Mutating a nanobody against holo-[acyl-carrier-protein] synthase

The target was a holo-[acyl-carrier-protein] synthase from an unclassified gammaproteobacterium, and the site was a mostly helical surface of hydrophobic and charged side chains. The binder was a 123-residue nanobody, numbered sequentially rather than by an antibody scheme. All structures and outcomes here were computed, and none came from an assay.

Target sequence: MIYGIGSDIVKISRIKKIFDIYSDNFAIRILLKEELIKFYESNNKVRFLAMRFAAKEAIVKAMGTGLSKGIWLKDIGIDQDDKGKPFVIFSDKGMKIKESLGIGSSYISLSDDDGLVVAFSVLMSLGKR

Starting nanobody, the initial lead: QVQLVESGGGLVQAGGSLRLSCAASESLSGFDVVGWFRQAPGPEREFVATIRWSDGIAYYRNSVKGRFTISRDNAKNTVYLQMNNMKPEDTAVYYCAAILLLDLRLLELRIYWGQGTQVTVSS

The first mutant was L107G. The binder's Leu107, in CDR3, lay against the target's Arg14, Ile15, Ile18, Phe26 and Phe53. Honestly, the prediction looked like a large step backward, and no reliable bound arrangement emerged. Glycine probably left this largely hydrophobic pocket empty while also loosening the loop.

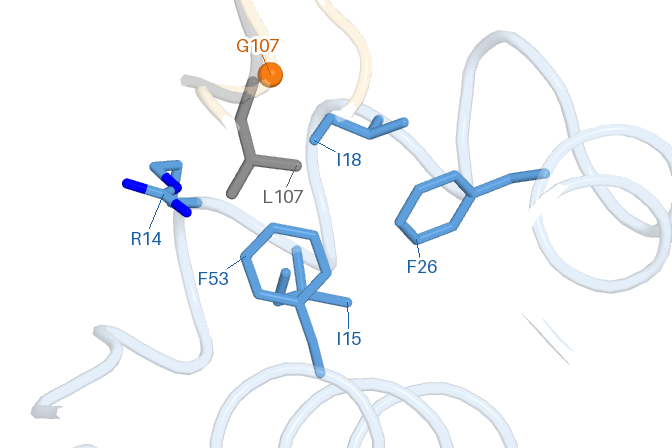
L107G with the target's Arg14, Ile15, Ile18, Phe26 and Phe53, showing the old side chain in gray, the new one in orange and target residues in blue. In every panel, a dashed line is a polar contact in that particular model; a bond that most other predictions lack is treated as absent in the text.

L109P changed a CDR3 leucine that rested on the target's Ile18 and Tyr22. Introducing it sharply lowered predicted binding. The nanobody could not be placed with confidence, perhaps because proline both shortened the hydrophobic reach and constrained the backbone.

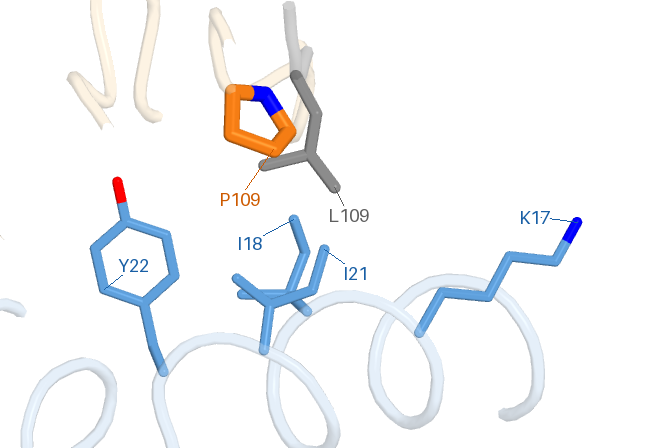
L109P with the target's Lys17, Ile18, Ile21 and Tyr22.

I99L rearranged a CDR3 side chain that touched the target's Ile21 and Tyr22. In this variant, the modelled hold on the target was weaker. Leu99 kept Ile21 but lost Tyr22, suggesting that the position of the branch mattered even between side chains of equal size.

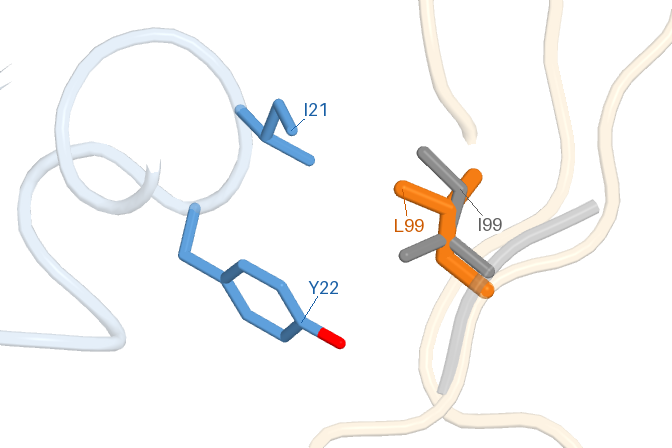
I99L with the target's Ile21 and Tyr22.

Y59K/L101F altered Tyr59 in CDR2, which touched the target's Ser23, and Leu101 in CDR3, which leaned on the target's Tyr22 and hydrogen-bonded to it through the backbone. The pair was expected to leave affinity about the same, and was not kept. Lys59 still met Ser23, while Phe101 reached Ile18, Tyr22, Phe26 and Arg29 but lacked the hydrogen bond. The binder also lost Thr50's hydrogen bond to the target's Ile21 backbone and Arg52's contact with the target's Asn25. Gains and losses may have cancelled.

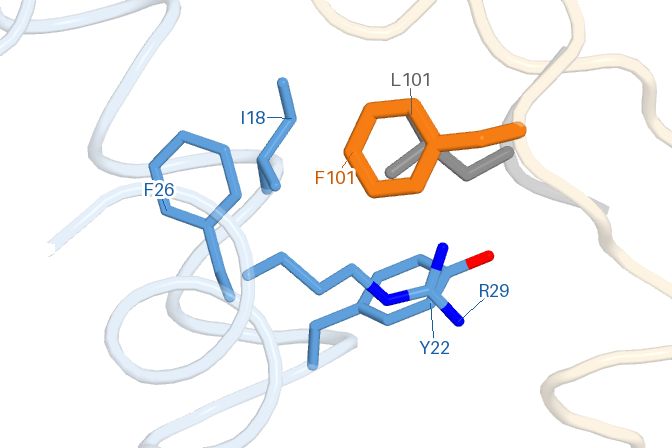
L101F with the target's Ile18, Tyr22, Phe26 and Arg29.

L106P replaced a CDR3 leucine whose backbone hydrogen-bonded to the target's Arg14. The mutant looked far worse in the prediction, with no dependable placement on the target. Proline has no amide hydrogen and restricts backbone angles, so it may have disrupted that bond or the loop around it.

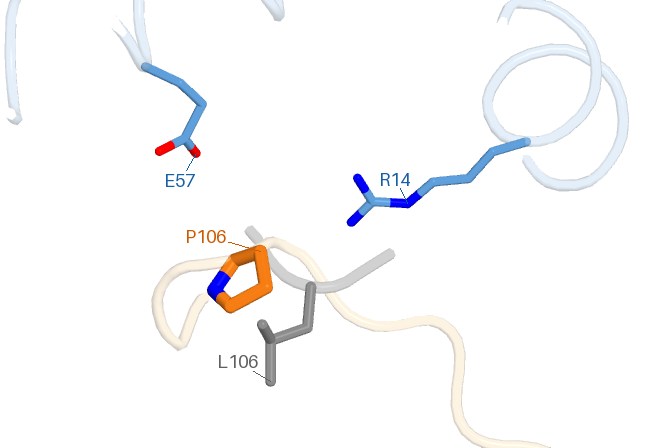
L106P with the target's Arg14 and Glu57.

L107R put a charge on the binder position surrounded by the target's Arg14, Ile15, Ile18, Phe26 and Phe53. Introducing it greatly reduced predicted binding, and the modelled complex was uncertain. Burying a positive charge near Arg14 was probably costly. Together with the glycine result, this suggested a need for nonpolar bulk.

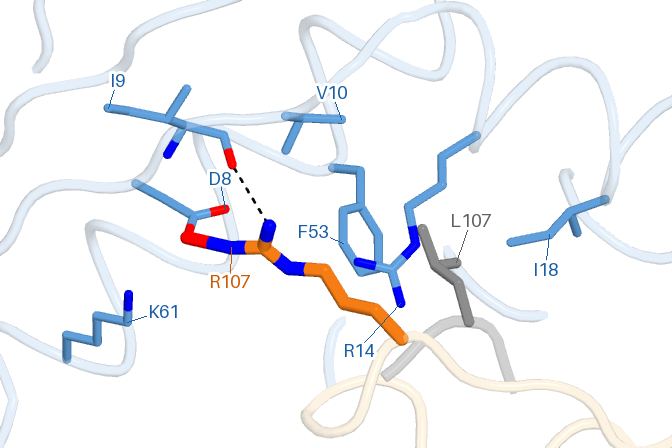
L107R with the target's Asp8, Ile9, Val10, Arg14, Ile18, Phe53 and Lys61.

D32V changed a CDR1 aspartate that lay against the target's Tyr22 and hydrogen-bonded to it. In this variant, the computed hold was much weaker, and no trustworthy binding geometry was found. Valine's side chain cannot hydrogen-bond, so the loss of a polar partner for the tyrosine was a plausible cause.

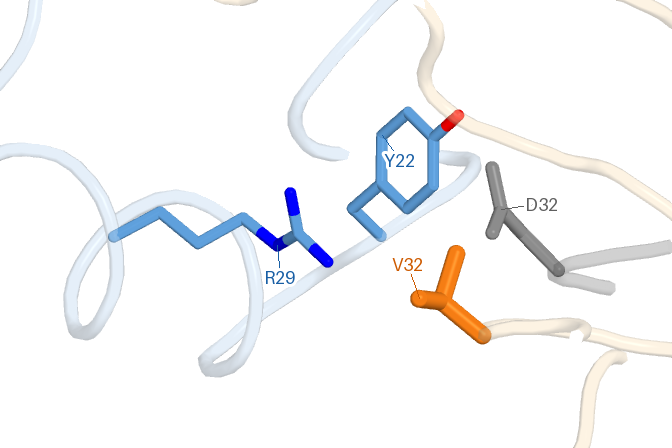
D32V with the target's Tyr22 and Arg29.

L106F enlarged the CDR3 residue whose backbone bonded to the target's Arg14. It was expected to lower affinity. The bond survived, but the neighbors adjusted: the binder's Leu104 gained the target's Arg29, and the binder's Arg105 traded the target's Leu67 for Lys69. The ring found no contact of its own and may simply have disturbed the loop.

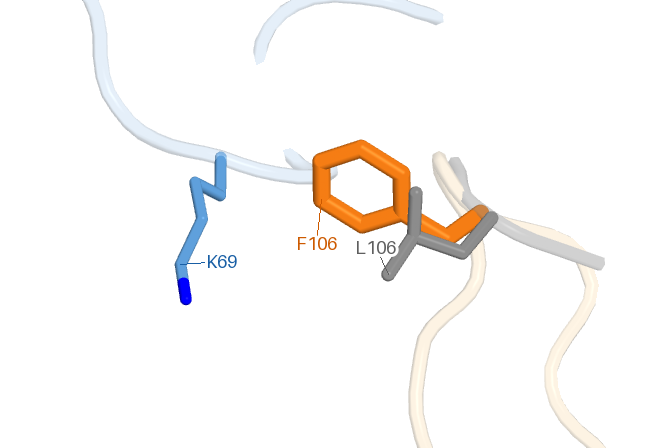
L106F with the target's Lys69.

L100N/L106R replaced two CDR3 leucines. Leu100 only grazed the target's Tyr22, and Leu106 held the target's Arg14 through its backbone. Honestly, this mutant looked like an improvement in the prediction, and it became the current lead. Asn100 and Arg106 kept those same contacts, while the binder's Arg105 lost the target's Leu67 and its Leu109 lost Tyr22. The contacts did not explain the gain. Making little-used hydrophobic side chains polar may have helped, but neither mutation was tested alone.

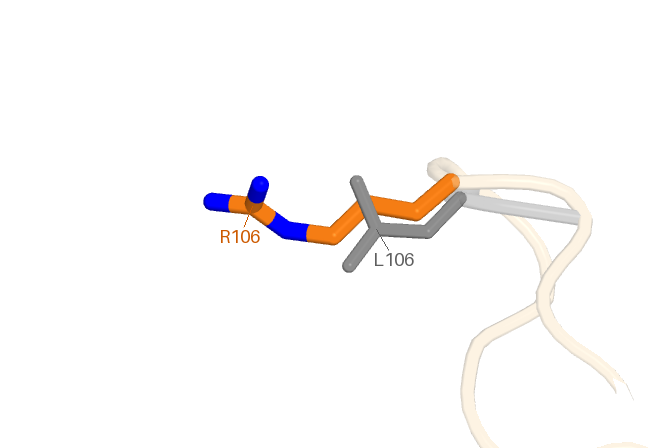
L106R, with no target residue close enough to be drawn.

V33I/R106D changed Val33 in CDR1, which in the current lead touched the target's Ile21 and Tyr22, and reversed the charge of Arg106, whose backbone bonded to the target's Arg14. Introducing the pair lowered predicted binding. Both positions kept their contacts, but the binder's Thr50 lost its hydrogen bond to the Ile21 backbone. That loss may have contributed, though it could not be assigned to either mutation.

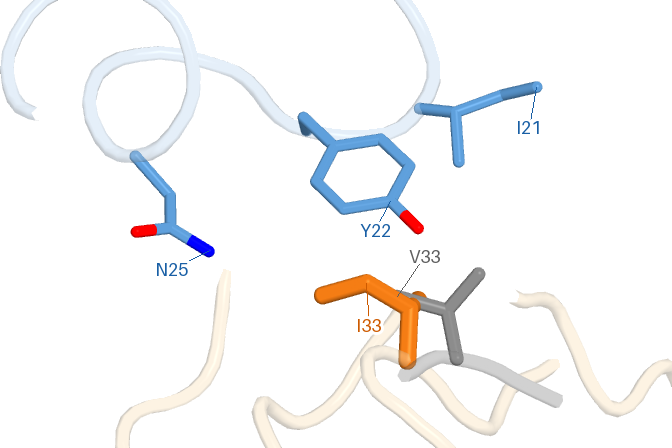
V33I with the target's Ile21, Tyr22 and Asn25.

R52N shortened a CDR2 arginine that by then only brushed the target's Asn25. In this variant, the modelled hold was essentially unchanged, so the current lead stayed. Asn52 was just as peripheral, and the binder's Leu109 regained the target's Tyr22. Position 52 seemed to contribute little with either side chain.

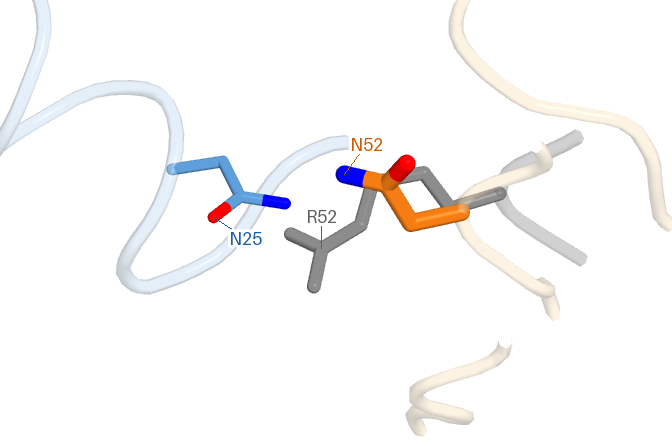
R52N with the target's Asn25.

D32S put a smaller, neutral residue in place of the CDR1 aspartate that touched and hydrogen-bonded to the target's Tyr22. It was expected to lower affinity. Ser32 kept the hydrogen bond but no longer pressed against the tyrosine. Taken with the valine result, this suggested that a hydrogen bond was useful but insufficient, and that aspartate's size or its charge near the target's Arg29 also counted.

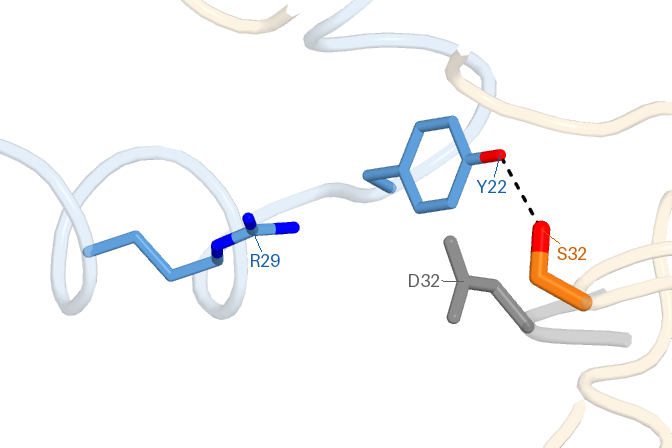
D32S with the target's Tyr22 and Arg29.

L101V shortened the CDR3 leucine that met the target's Tyr22 through both side-chain contact and a backbone hydrogen bond. The prediction looked like a step backward. Val101 retained both interactions, so the contacts offered no clear explanation. A shorter residue branched close to the backbone may have fitted less snugly.

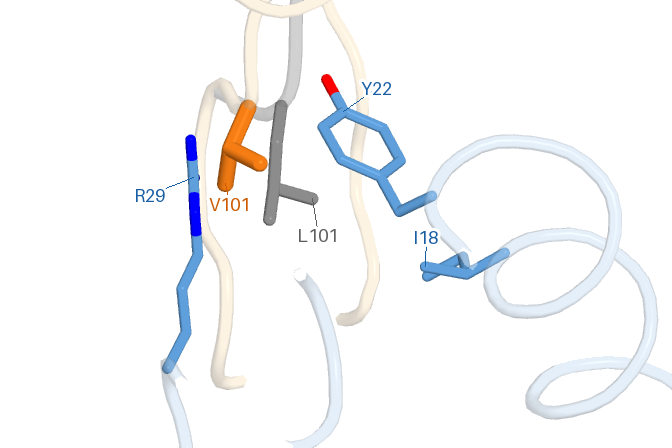
L101V with the target's Ile18, Tyr22 and Arg29.

L101P changed the same binder leucine, with its backbone bond to the target's Tyr22. Introducing proline reduced predicted binding. Pro101 made no lasting contact, and the nanobody shifted. Its Val33 and Thr50 let go of the target's Ile21, its Phe47 moved from Asp20 to Ser23, and its Tyr59 reached Asn25. The binder's Arg52 also came near the target's like-charged Arg29. The backbone bond probably helped hold the binder in register.

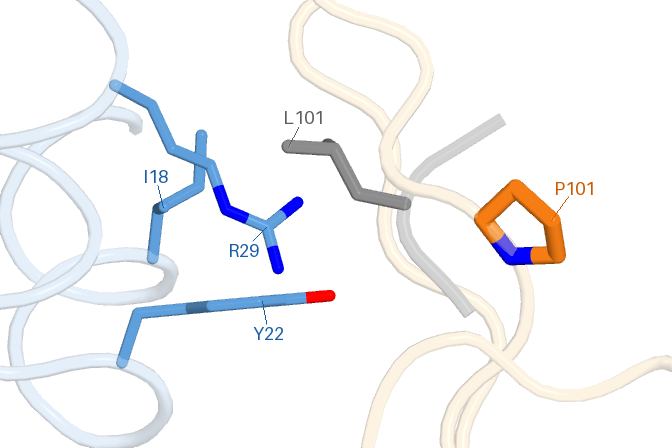
L101P with the target's Ile18, Tyr22 and Arg29.

V33M lengthened the CDR1 valine beside the target's Ile21 and Tyr22. In this variant, the computed hold was stronger, and it became the current lead, carrying L100N/L106R along. Met33 touched the same residues, so no new partner explained the gain. Its flexible, unbranched chain may have settled against them more closely.

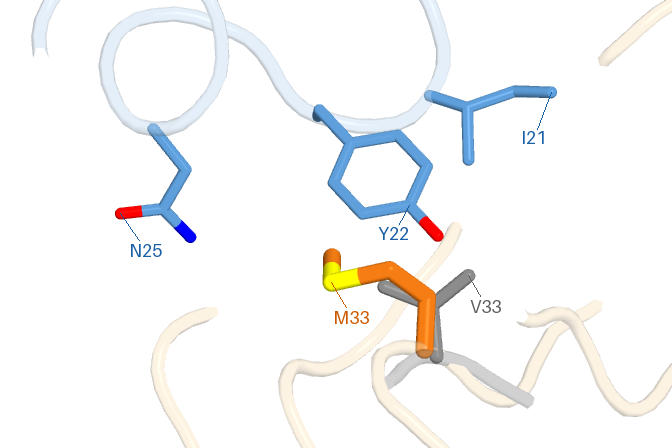
V33M with the target's Ile21, Tyr22 and Asn25.

L101M replaced the CDR3 leucine that now touched the target's Tyr22 and Arg29 and still bonded to Tyr22 through its backbone. It was expected to raise affinity, and was kept. Met101 preserved both Tyr22 interactions and gave up Arg29, while the binder's Leu109 regained Tyr22. Methionine may have supplied the reach that valine lacked without sacrificing the hydrogen bond, which the phenylalanine and proline mutants had lost.

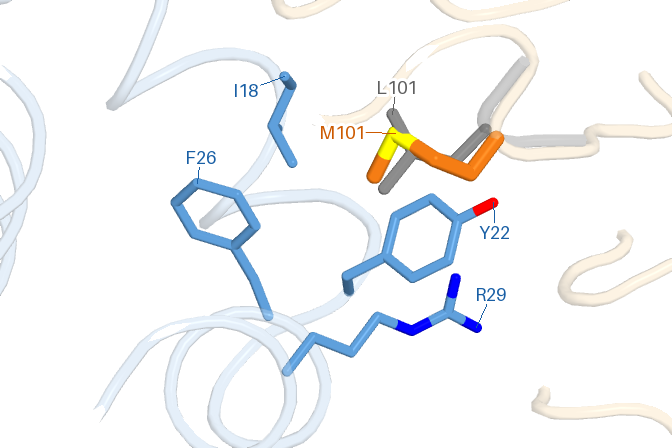
L101M with the target's Ile18, Tyr22, Phe26 and Arg29.

The best design overall was V33M/L100N/L101M/L106R. It was predicted to bind far better than the starting nanobody, with a confidently modelled interface.

Final sequence: QVQLVESGGGLVQAGGSLRLSCAASESLSGFDMVGWFRQAPGPEREFVATIRWSDGIAYYRNSVKGRFTISRDNAKNTVYLQMNNMKPEDTAVYYCAAINMLDLRRLELRIYWGQGTQVTVSS

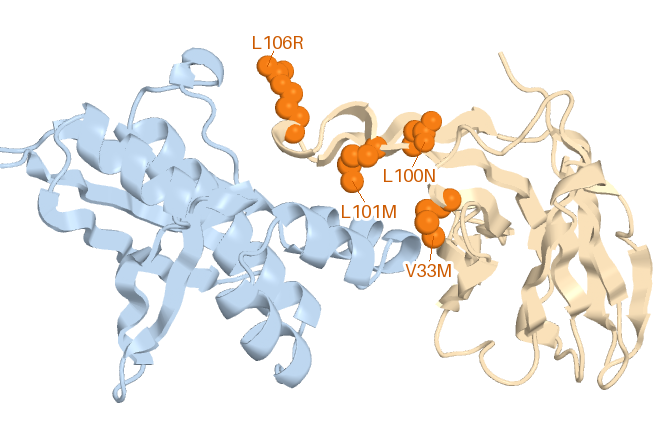
The final complex, with the target in pale blue, the binder in pale orange and side chains that differ from the start as orange spheres.

The predictions favored a binder that filled one hydrophobic pocket and surrounded one tyrosine. The pocket, lined by the target's Ile15, Ile18, Phe26 and Phe53, called for nonpolar bulk such as the binder's Leu107. Around the target's Ile21 and Tyr22, the predictions favored flexible methionines at binder positions 33 and 101, isoleucine at 99 and leucine at 109. They also favored the binder's Asp32, which in the final model hydrogen-bonded to Tyr22 and formed a salt bridge with the target's Arg29.

The best model kept backbone hydrogen bonds from binder positions 101 and 106 to the target's Tyr22 and Arg14, respectively. The binder's Thr50 bonded to the target's Ile21 backbone, and its Arg105 paired with the target's Glu57, though neither was mutated. Polar side chains at binder positions 100 and 106 were favored as the asparagine and arginine pair, and position 52 accepted asparagine. The changes to avoid, by prediction, were proline at 101, 106 or 109, glycine or arginine at 107, valine or serine at 32, leucine at 99, valine at 101 and phenylalanine at 106.